User: The target is NTP pyrophosphohydrolase MazG putative catalytic core domain-containing protein, from Clostridium.

Target sequence: MELYKVYVSYKELNKEYVEYIEGILDKKIQDNSDIKITEKLNKFKNAFEELKVKSDEIDIDEKDKENLKDLQYLIVDAIFISYDLINFYTNNHIERFKMRITNYINKIRRVEHNLI

Starting nanobody, numbered sequentially along the chain: QVQLVESGGGLVQAGDSLRLSCAASGRISIFILDGWFRQALGKEREFVAVIEAFPGRTYYTDSVKGRFTISRDNAKNTVYLQMNSLKPEDTAVYYCARFVNIRGGTYSRAEDYYYWGQGTQVTVSS

In silico complex, binder last:
């Protein structure tokens, strides 16, 4: 059940994350003046990092190893984008910030289409 | 590419039982839900039943609860729909479908399913 718990937590968190960062694109932001964006992205990053730690603690059965690997790949990818978004936003690289959001959303859609 | 192939449809009388099979290609993942939709002539495609690949929870539309049972054989990568106490209103083309639930979603909406079989006809005469 540990794998299932991490899986459910990831799905709920990533749904909220995607909705949030898509919403940023709709706001047509032009600069790094919104401190709430940085605060929210840090909260998501920390939550994904906690999930990664939990996933590393799972005593996994052989039959579930590929599922755990897939889940960990997705968690780590969410951590990477969160770090990139914080960095681009705080350094006022707004076009790179927006492009990174779009690329992540497109990646998640491709993974859903081609998942395993 | 995932392929889904239904079998087991046919013509039966009211009260009869029928078992549908859906053979899937590809790897089973914890993100997968496999299910059945049906479409009667002149109607919209409607949700019937779905089973999670992990942990195997099942969900049914109200009109089939207690009569239909969905199950999965992971070794064969096959999903079954056991249909008991069939009624004329169960007459439809039955479609196997696969939902990949990475971001969360609604398992009862046909538009959220990426992969579809070609369908198998079930006809229940009175």
């Amino acid at each position: 059940m540990e794998l299932y718990k991490v899986y459910v937590s990831y799905k709920e968190l990533n749904k909220e994350y995607v909705e949030y960062i898509e919403g940023i694109l709709d706001k047509k932001i032009q600069d790094n003046s919104d401190i709430k964006i940085t605060e929210k992205l840090n909260k998501f990053k920390n939550a994904f990092e906690e999930l990664k730690v939990k996933s590393d603690e799972i005593d996994i059965d052989e039959k579930d190893k590929e599922n755990l690997k897939d889940l960990q790949y997705l968690i780590v990818d969410a951590i990477f984008i969160s770090y990139d978004l914080i960095n681009f936003y705080t350094n006022n690289h707004i076009e790179r910030f927006k492009m990174r959001i779009t690329n992540y959303i497109n990646k998640i859609r491709r993974v859903e289409h081609n998942l395993i | 590419q995932v392929q889904l192939v239904e079998s087991g449809g046919g013509l039966v009388q009211a009260g009869d039982s029928l078992r549908l099979s859906c053979a899937a290609s590809g790897r089973i993942s914890i993100f997968i839900l496999d299910g059945w939709f049906r479409q009667a002539l002149g109607k919209e495609r409607e949700f019937v039943a779905v089973i999670e690949a992990f942990p195997g929870r099942t969900y049914y539309t109200d009109s089939v609860k207690g009569r239909f049972t969905i199950s999965r054989d992971n070794a064969k990568n096959t999903v079954y729909l056991q249909m008991n106490s069939l009624k004329p209103e169960d007459t439809a083309v039955y479609y196997c479908a696969r939902f990949v639930n990475i971001r969360g979603g609604t398992y009862s909406r046909a538009e959220d399913y990426y992969y579809w079989g070609q369908g198998t006809q079930v006809t229940v005469s009175s």

Advisor: Every structure and binding effect described here is computed, not measured.

User: What does E52->Y do in the nanobody's CDR2?

Advisor: It is predicted to destabilize the complex greatly. E52 only grazes target Y4, and the variant has no reliable binding pose. A bulky ring may not fit here.

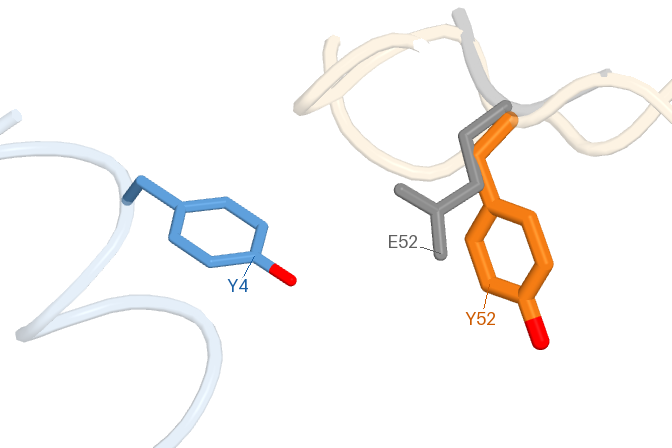
E52->Y overlaid on the earlier pose near Y4, with the old side chain gray, the new one orange and target residues blue. Throughout, dashed lines are the polar contacts of just the one model drawn; some don't hold up in repeat predictions, and the text doesn't count them.

User: What about G26->H + I28->F in CDR1?

Advisor: The pair is predicted to destabilize the complex. G26 brushes target I116 and I28 brushes target N67. Both become larger, but without a dependable pose, neither can be singled out.

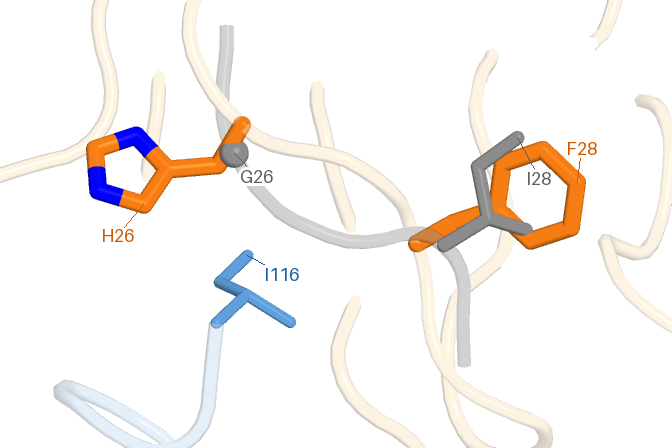
G26->H + I28->F, with target I116.

User: And R27->K + V100->Y?

Advisor: A large destabilization is predicted, with no clear pose. In CDR1, R27 forms a salt bridge with target D70 and rests on I116, while V100 in CDR3 lies against target E112 and L115. Lysine keeps the charge, so its different shape or tyrosine's bulk could be responsible.

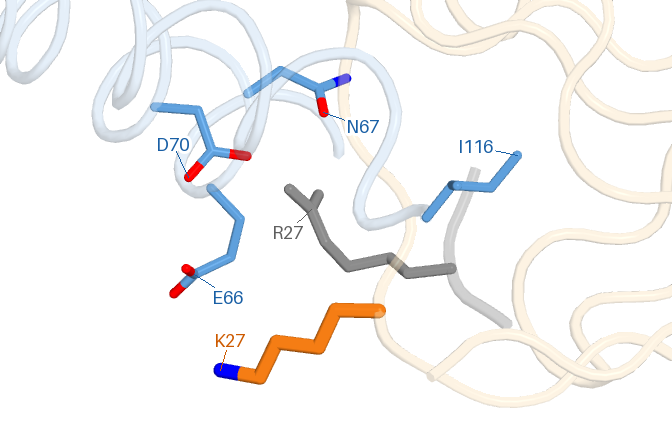
R27->K near target D70 and I116.

User: How does Y114->F fare in CDR3?

Advisor: This mutation is predicted to destabilize the complex sharply. Y114 hydrogen-bonds to target E112 and lies against E112 and H113. Phenylalanine lacks the hydroxyl, so a polar ring may suit this spot better, though the variant's placement is too uncertain to confirm that.

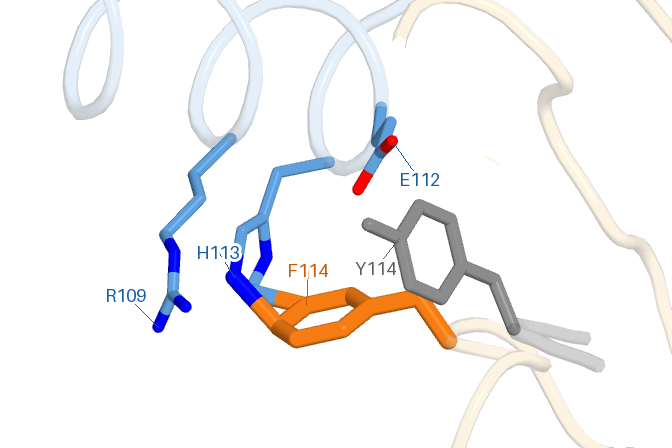
Y114->F near target E112 and H113.

User: What happens with R27->G + N101->S + R103->Y + Y114->K?

Advisor: Together they are predicted to destabilize the complex greatly, leaving no reliable pose. They remove the arginines that pair with target D70 and E112, shorten N101 beside target K11, and take away the Y114 ring. Any of these could matter.

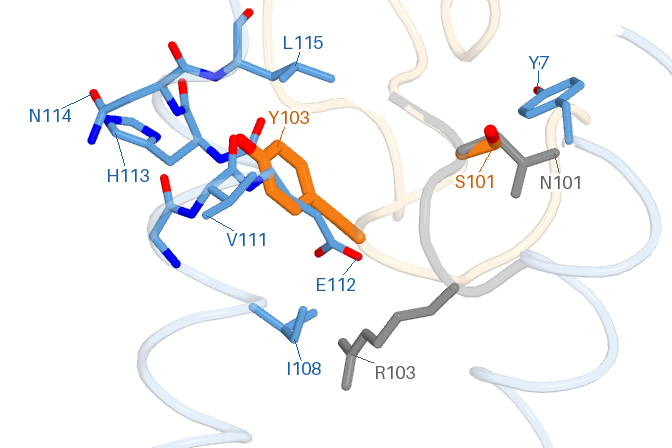
R103->Y + N101->S overlaid near target Y7, I108 and E112.

User: What does R103->E do?

Advisor: It too is predicted to be strongly destabilizing. R103 in CDR3 touches target V18 and I108 and forms a salt bridge with E112, despite the like charge of nearby target R109. No trustworthy pose emerges, but the reversal plausibly turns attraction to E112 into repulsion.

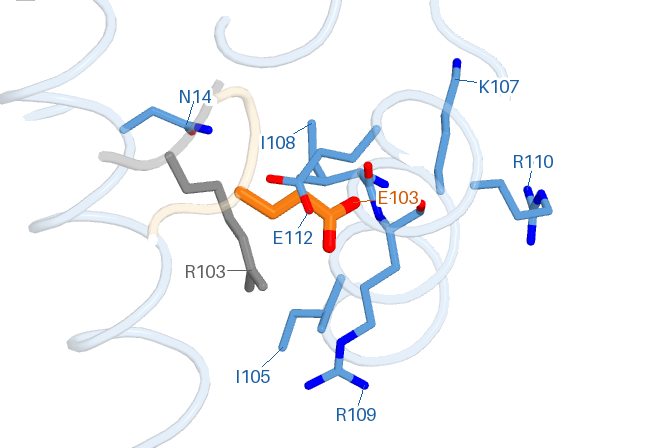
R103->E overlaid near target I108, R109 and E112.

User: How about R27->E + I102->W?

Advisor: The complex is predicted to be far less stable, with its pose unresolved. Glutamate could repel target D70. Tryptophan could also overfill the largely hydrophobic site that I102 occupies among target Y10, L74, V111, E112 and L115.

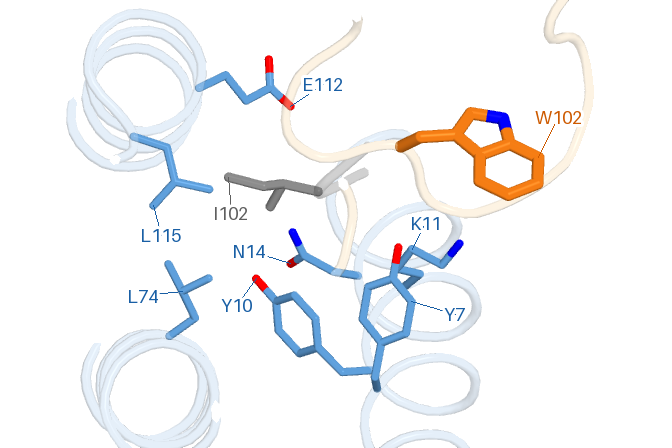
I102->W overlaid near target Y10, L74 and L115.

User: And I28->R + F31->D + P55->L + Y114->E?

Advisor: This set is predicted to destabilize the complex severely, and gives no credible pose. F31 in CDR1 nestles among target Y7, L71, L74 and L115, where a charge would be costly to bury. However, P55 beside target Y4, Y114 beside target E112, and I28 all change too, so the cause is open.

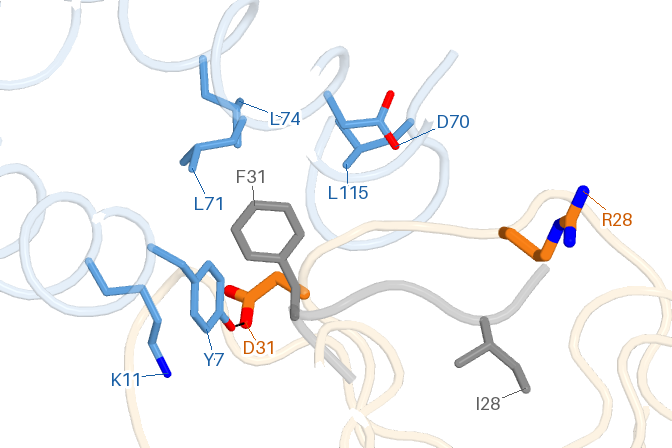
F31->D + I28->R, with target Y7, L71, L74 and L115.

User: What comes of G26->Y + R27->M + N101->S + I102->F?

Advisor: The prediction is a large destabilization, again without a settled pose. Methionine cannot form a salt bridge with target D70, and phenylalanine may crowd the site around target L74 and V111. The effects cannot be separated from those at 26 and 101.

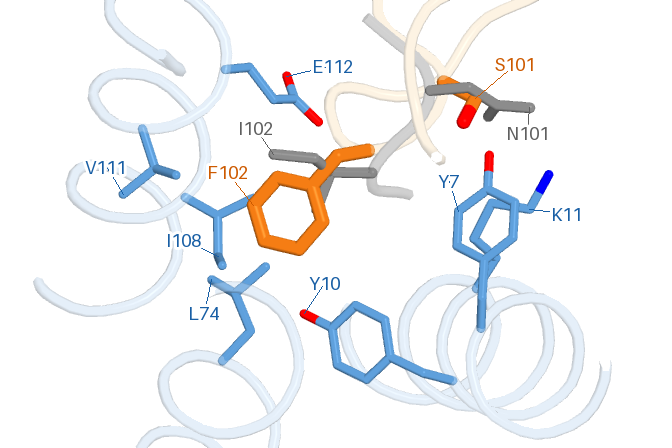
I102->F + N101->S overlaid near target K11, L74 and V111.

User: What about R27->S alone?

Advisor: It is predicted to destabilize the complex greatly. Serine is uncharged and probably too short to reach target D70 or I116. No firm pose is found, which suggests that the starting design depends on this arginine.

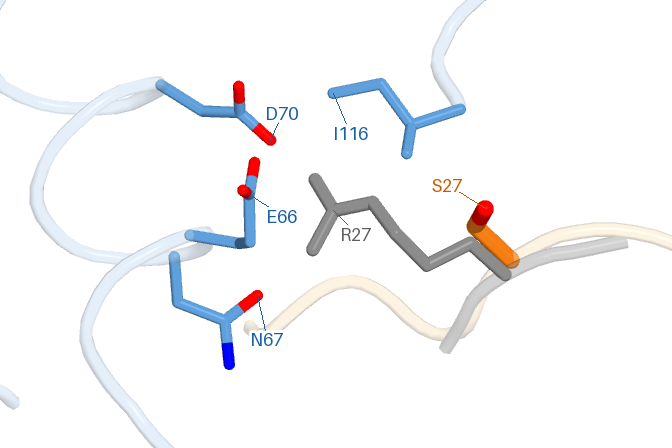
R27->S overlaid near target D70 and I116.

User: And I30->V + F31->I + F54->I + R103->K?

Advisor: These are predicted to destabilize the complex heavily, with no convincing pose. I30 sits against target L3, Y7 and N67, and F54 against target Y4. Every replacement keeps its broad chemical character but is smaller, so packing may suffer. The starting design remains the current lead.

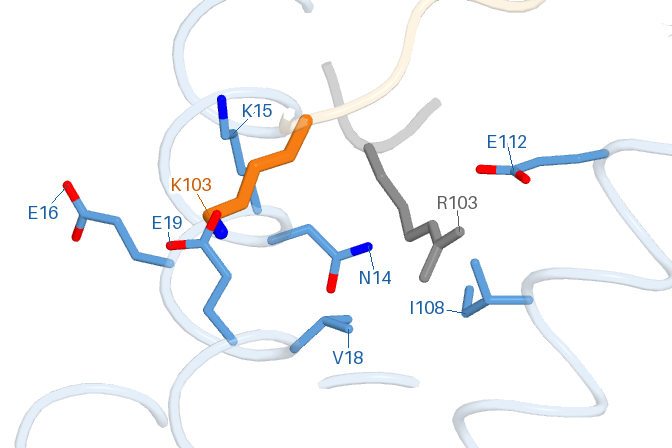
R103->K overlaid near target V18, I108 and E112.

User: What does F54->I + N101->D do?

Advisor: The pair is predicted to stabilize the complex greatly, and becomes the current lead. N101 merely rested against target K11, whereas D101 adds a salt bridge to it and a backbone hydrogen bond with target Y7. I54 only skims target Y4 and N67, but binder E52 now hydrogen-bonds to Y4 and I30 leans on it. Some contacts go, including I102 with target Y10. The new charge pair is an appealing explanation, though neither mutation is tested alone.

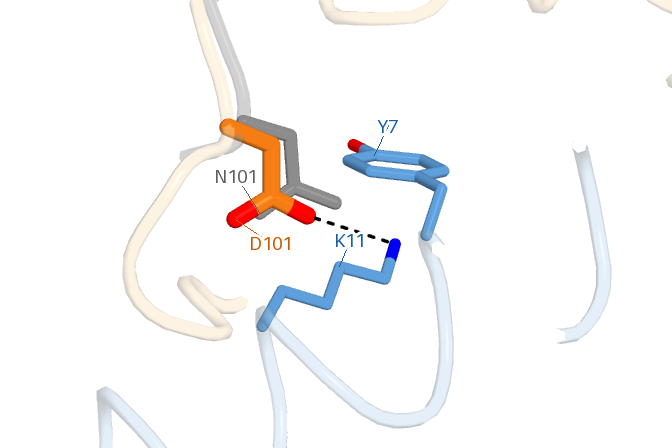
N101->D near target Y7 and K11.

User: How does Y114->H fare on that design?

Advisor: It is predicted to stabilize the complex, so it is carried forward. Histidine keeps a polar ring against target E112 and H113. Yet the hydrogen bond to E112 is absent in this model, and binder R27 leaves target I116, so the contacts don't explain the gain.

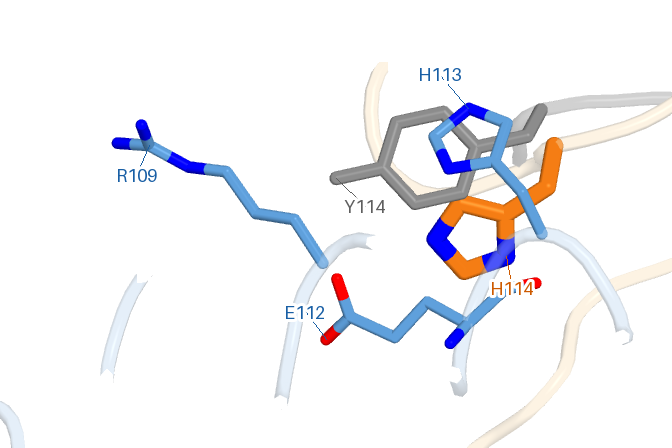
Y114->H near target E112 and H113.

User: What about S29->N + P55->G + T106->D + Y115->V?

Advisor: This combination is predicted to stabilize the complex and becomes the current lead. S29 only grazed target N67, while N29 hydrogen-bonds to the backbone of target L115. Binder position 115 trades contacts with target H113 and N114 for packing on I116, which binder V2 and R98 now also engage. G55 largely lets go of target Y4, and position 106 makes no lasting contact either way.

A closer hold on the target's C-terminus may account for the gain, though no single mutation is isolated. R27 loses its salt bridge with target D70, so that bridge appears dispensable here.

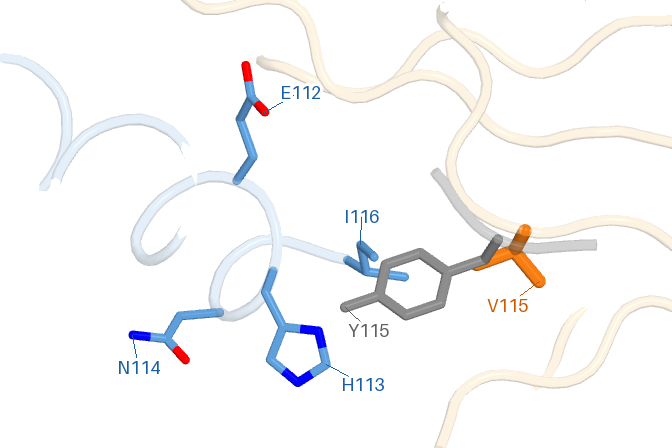
Y115->V near target H113, N114 and I116.

User: And R103->Y?

Advisor: That is predicted to destabilize the complex, so the current lead stands. Tyrosine lies against target I108 and E112, and binder G104 gains a backbone hydrogen bond to target K15, but the salt bridge with E112 disappears. That bridge seems to outweigh any repulsion from target R109.

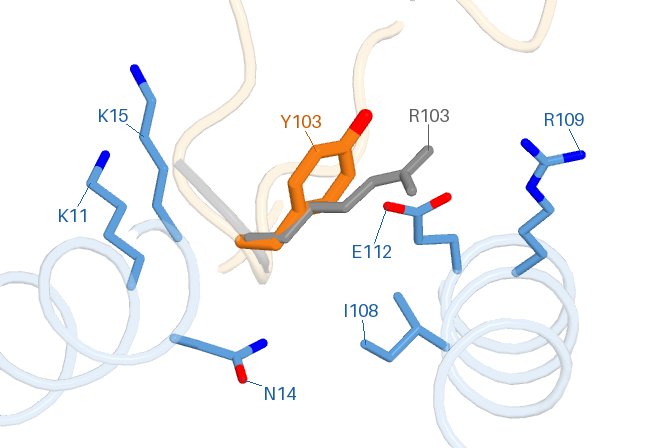
R103->Y near target K15, I108, R109 and E112.

User: What happens with I30->M + F31->L + R57->S + R103->H?

Advisor: They are predicted to destabilize the complex greatly. M30 loses target Y4 and N67, and L31 touches target Y7 and K11 but no longer D70, L71, L74 or L115. S57 gives up a faint contact with target Y4, and H103 replaces the salt bridge to target E112 with hydrogen bonds. Binder R27 regains D70, while E52 loses Y4 and R98 loses I116. Poorer hydrophobic packing is a plausible cause, but the mutations act together.

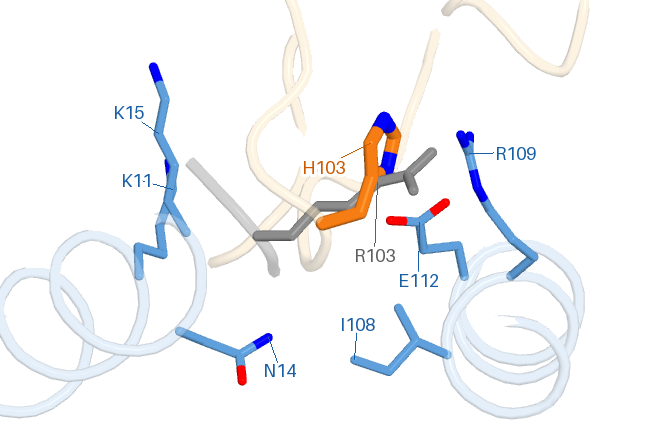
R103->H near target I108, R109 and E112.

User: Which design is best overall?

Advisor: The one carrying S29->N + F54->I + P55->G + N101->D + T106->D + Y114->H + Y115->V. Its interface is modelled with confidence, and its complex is predicted to be far more stable than the starting one.

Final sequence: QVQLVESGGGLVQAGDSLRLSCAASGRINIFILDGWFRQALGKEREFVAVIEAIGGRTYYTDSVKGRFTISRDNAKNTVYLQMNSLKPEDTAVYYCARFVDIRGGDYSRAEDYHVWGQGTQVTVSS

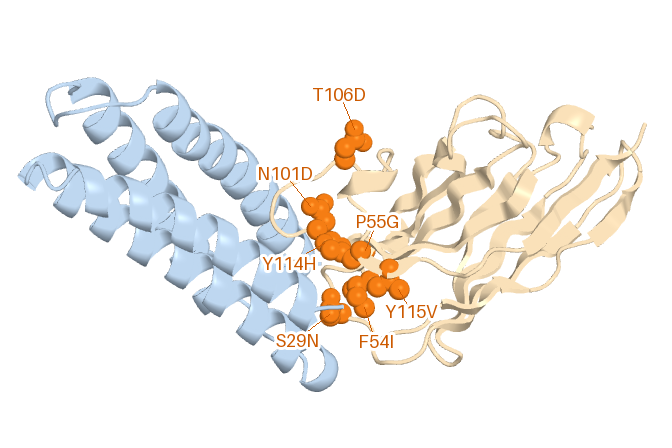
The whole final complex, with the target pale blue, the binder pale orange and side chains that differ from the start as orange spheres.

User: What does this target want from a binder?

Advisor: The predictions favor a hydrophobic center, with binder I30 against target L3, Y4, Y7 and N67, an aromatic F31 against Y7, L71, L74 and L115, and a branched I102 against L74, I108 and V111. Around it, they favor complementary charges: binder D101 for target K11 and binder R103 for target E112. In the final model, binder E52 hydrogen-bonds to target Y4 and the polar ring of H114 to target E112, while N29, R98, V100 and V115 hold the target's C-terminus.

They disfavor tyrosine at binder position 52, phenylalanine at 114, and losing the positive charge at 103. Shortening R27 to serine is also costly, at least in the starting design. Shrinking F31 or enlarging V100 or I102 looks risky too, though that evidence comes only from combined mutations.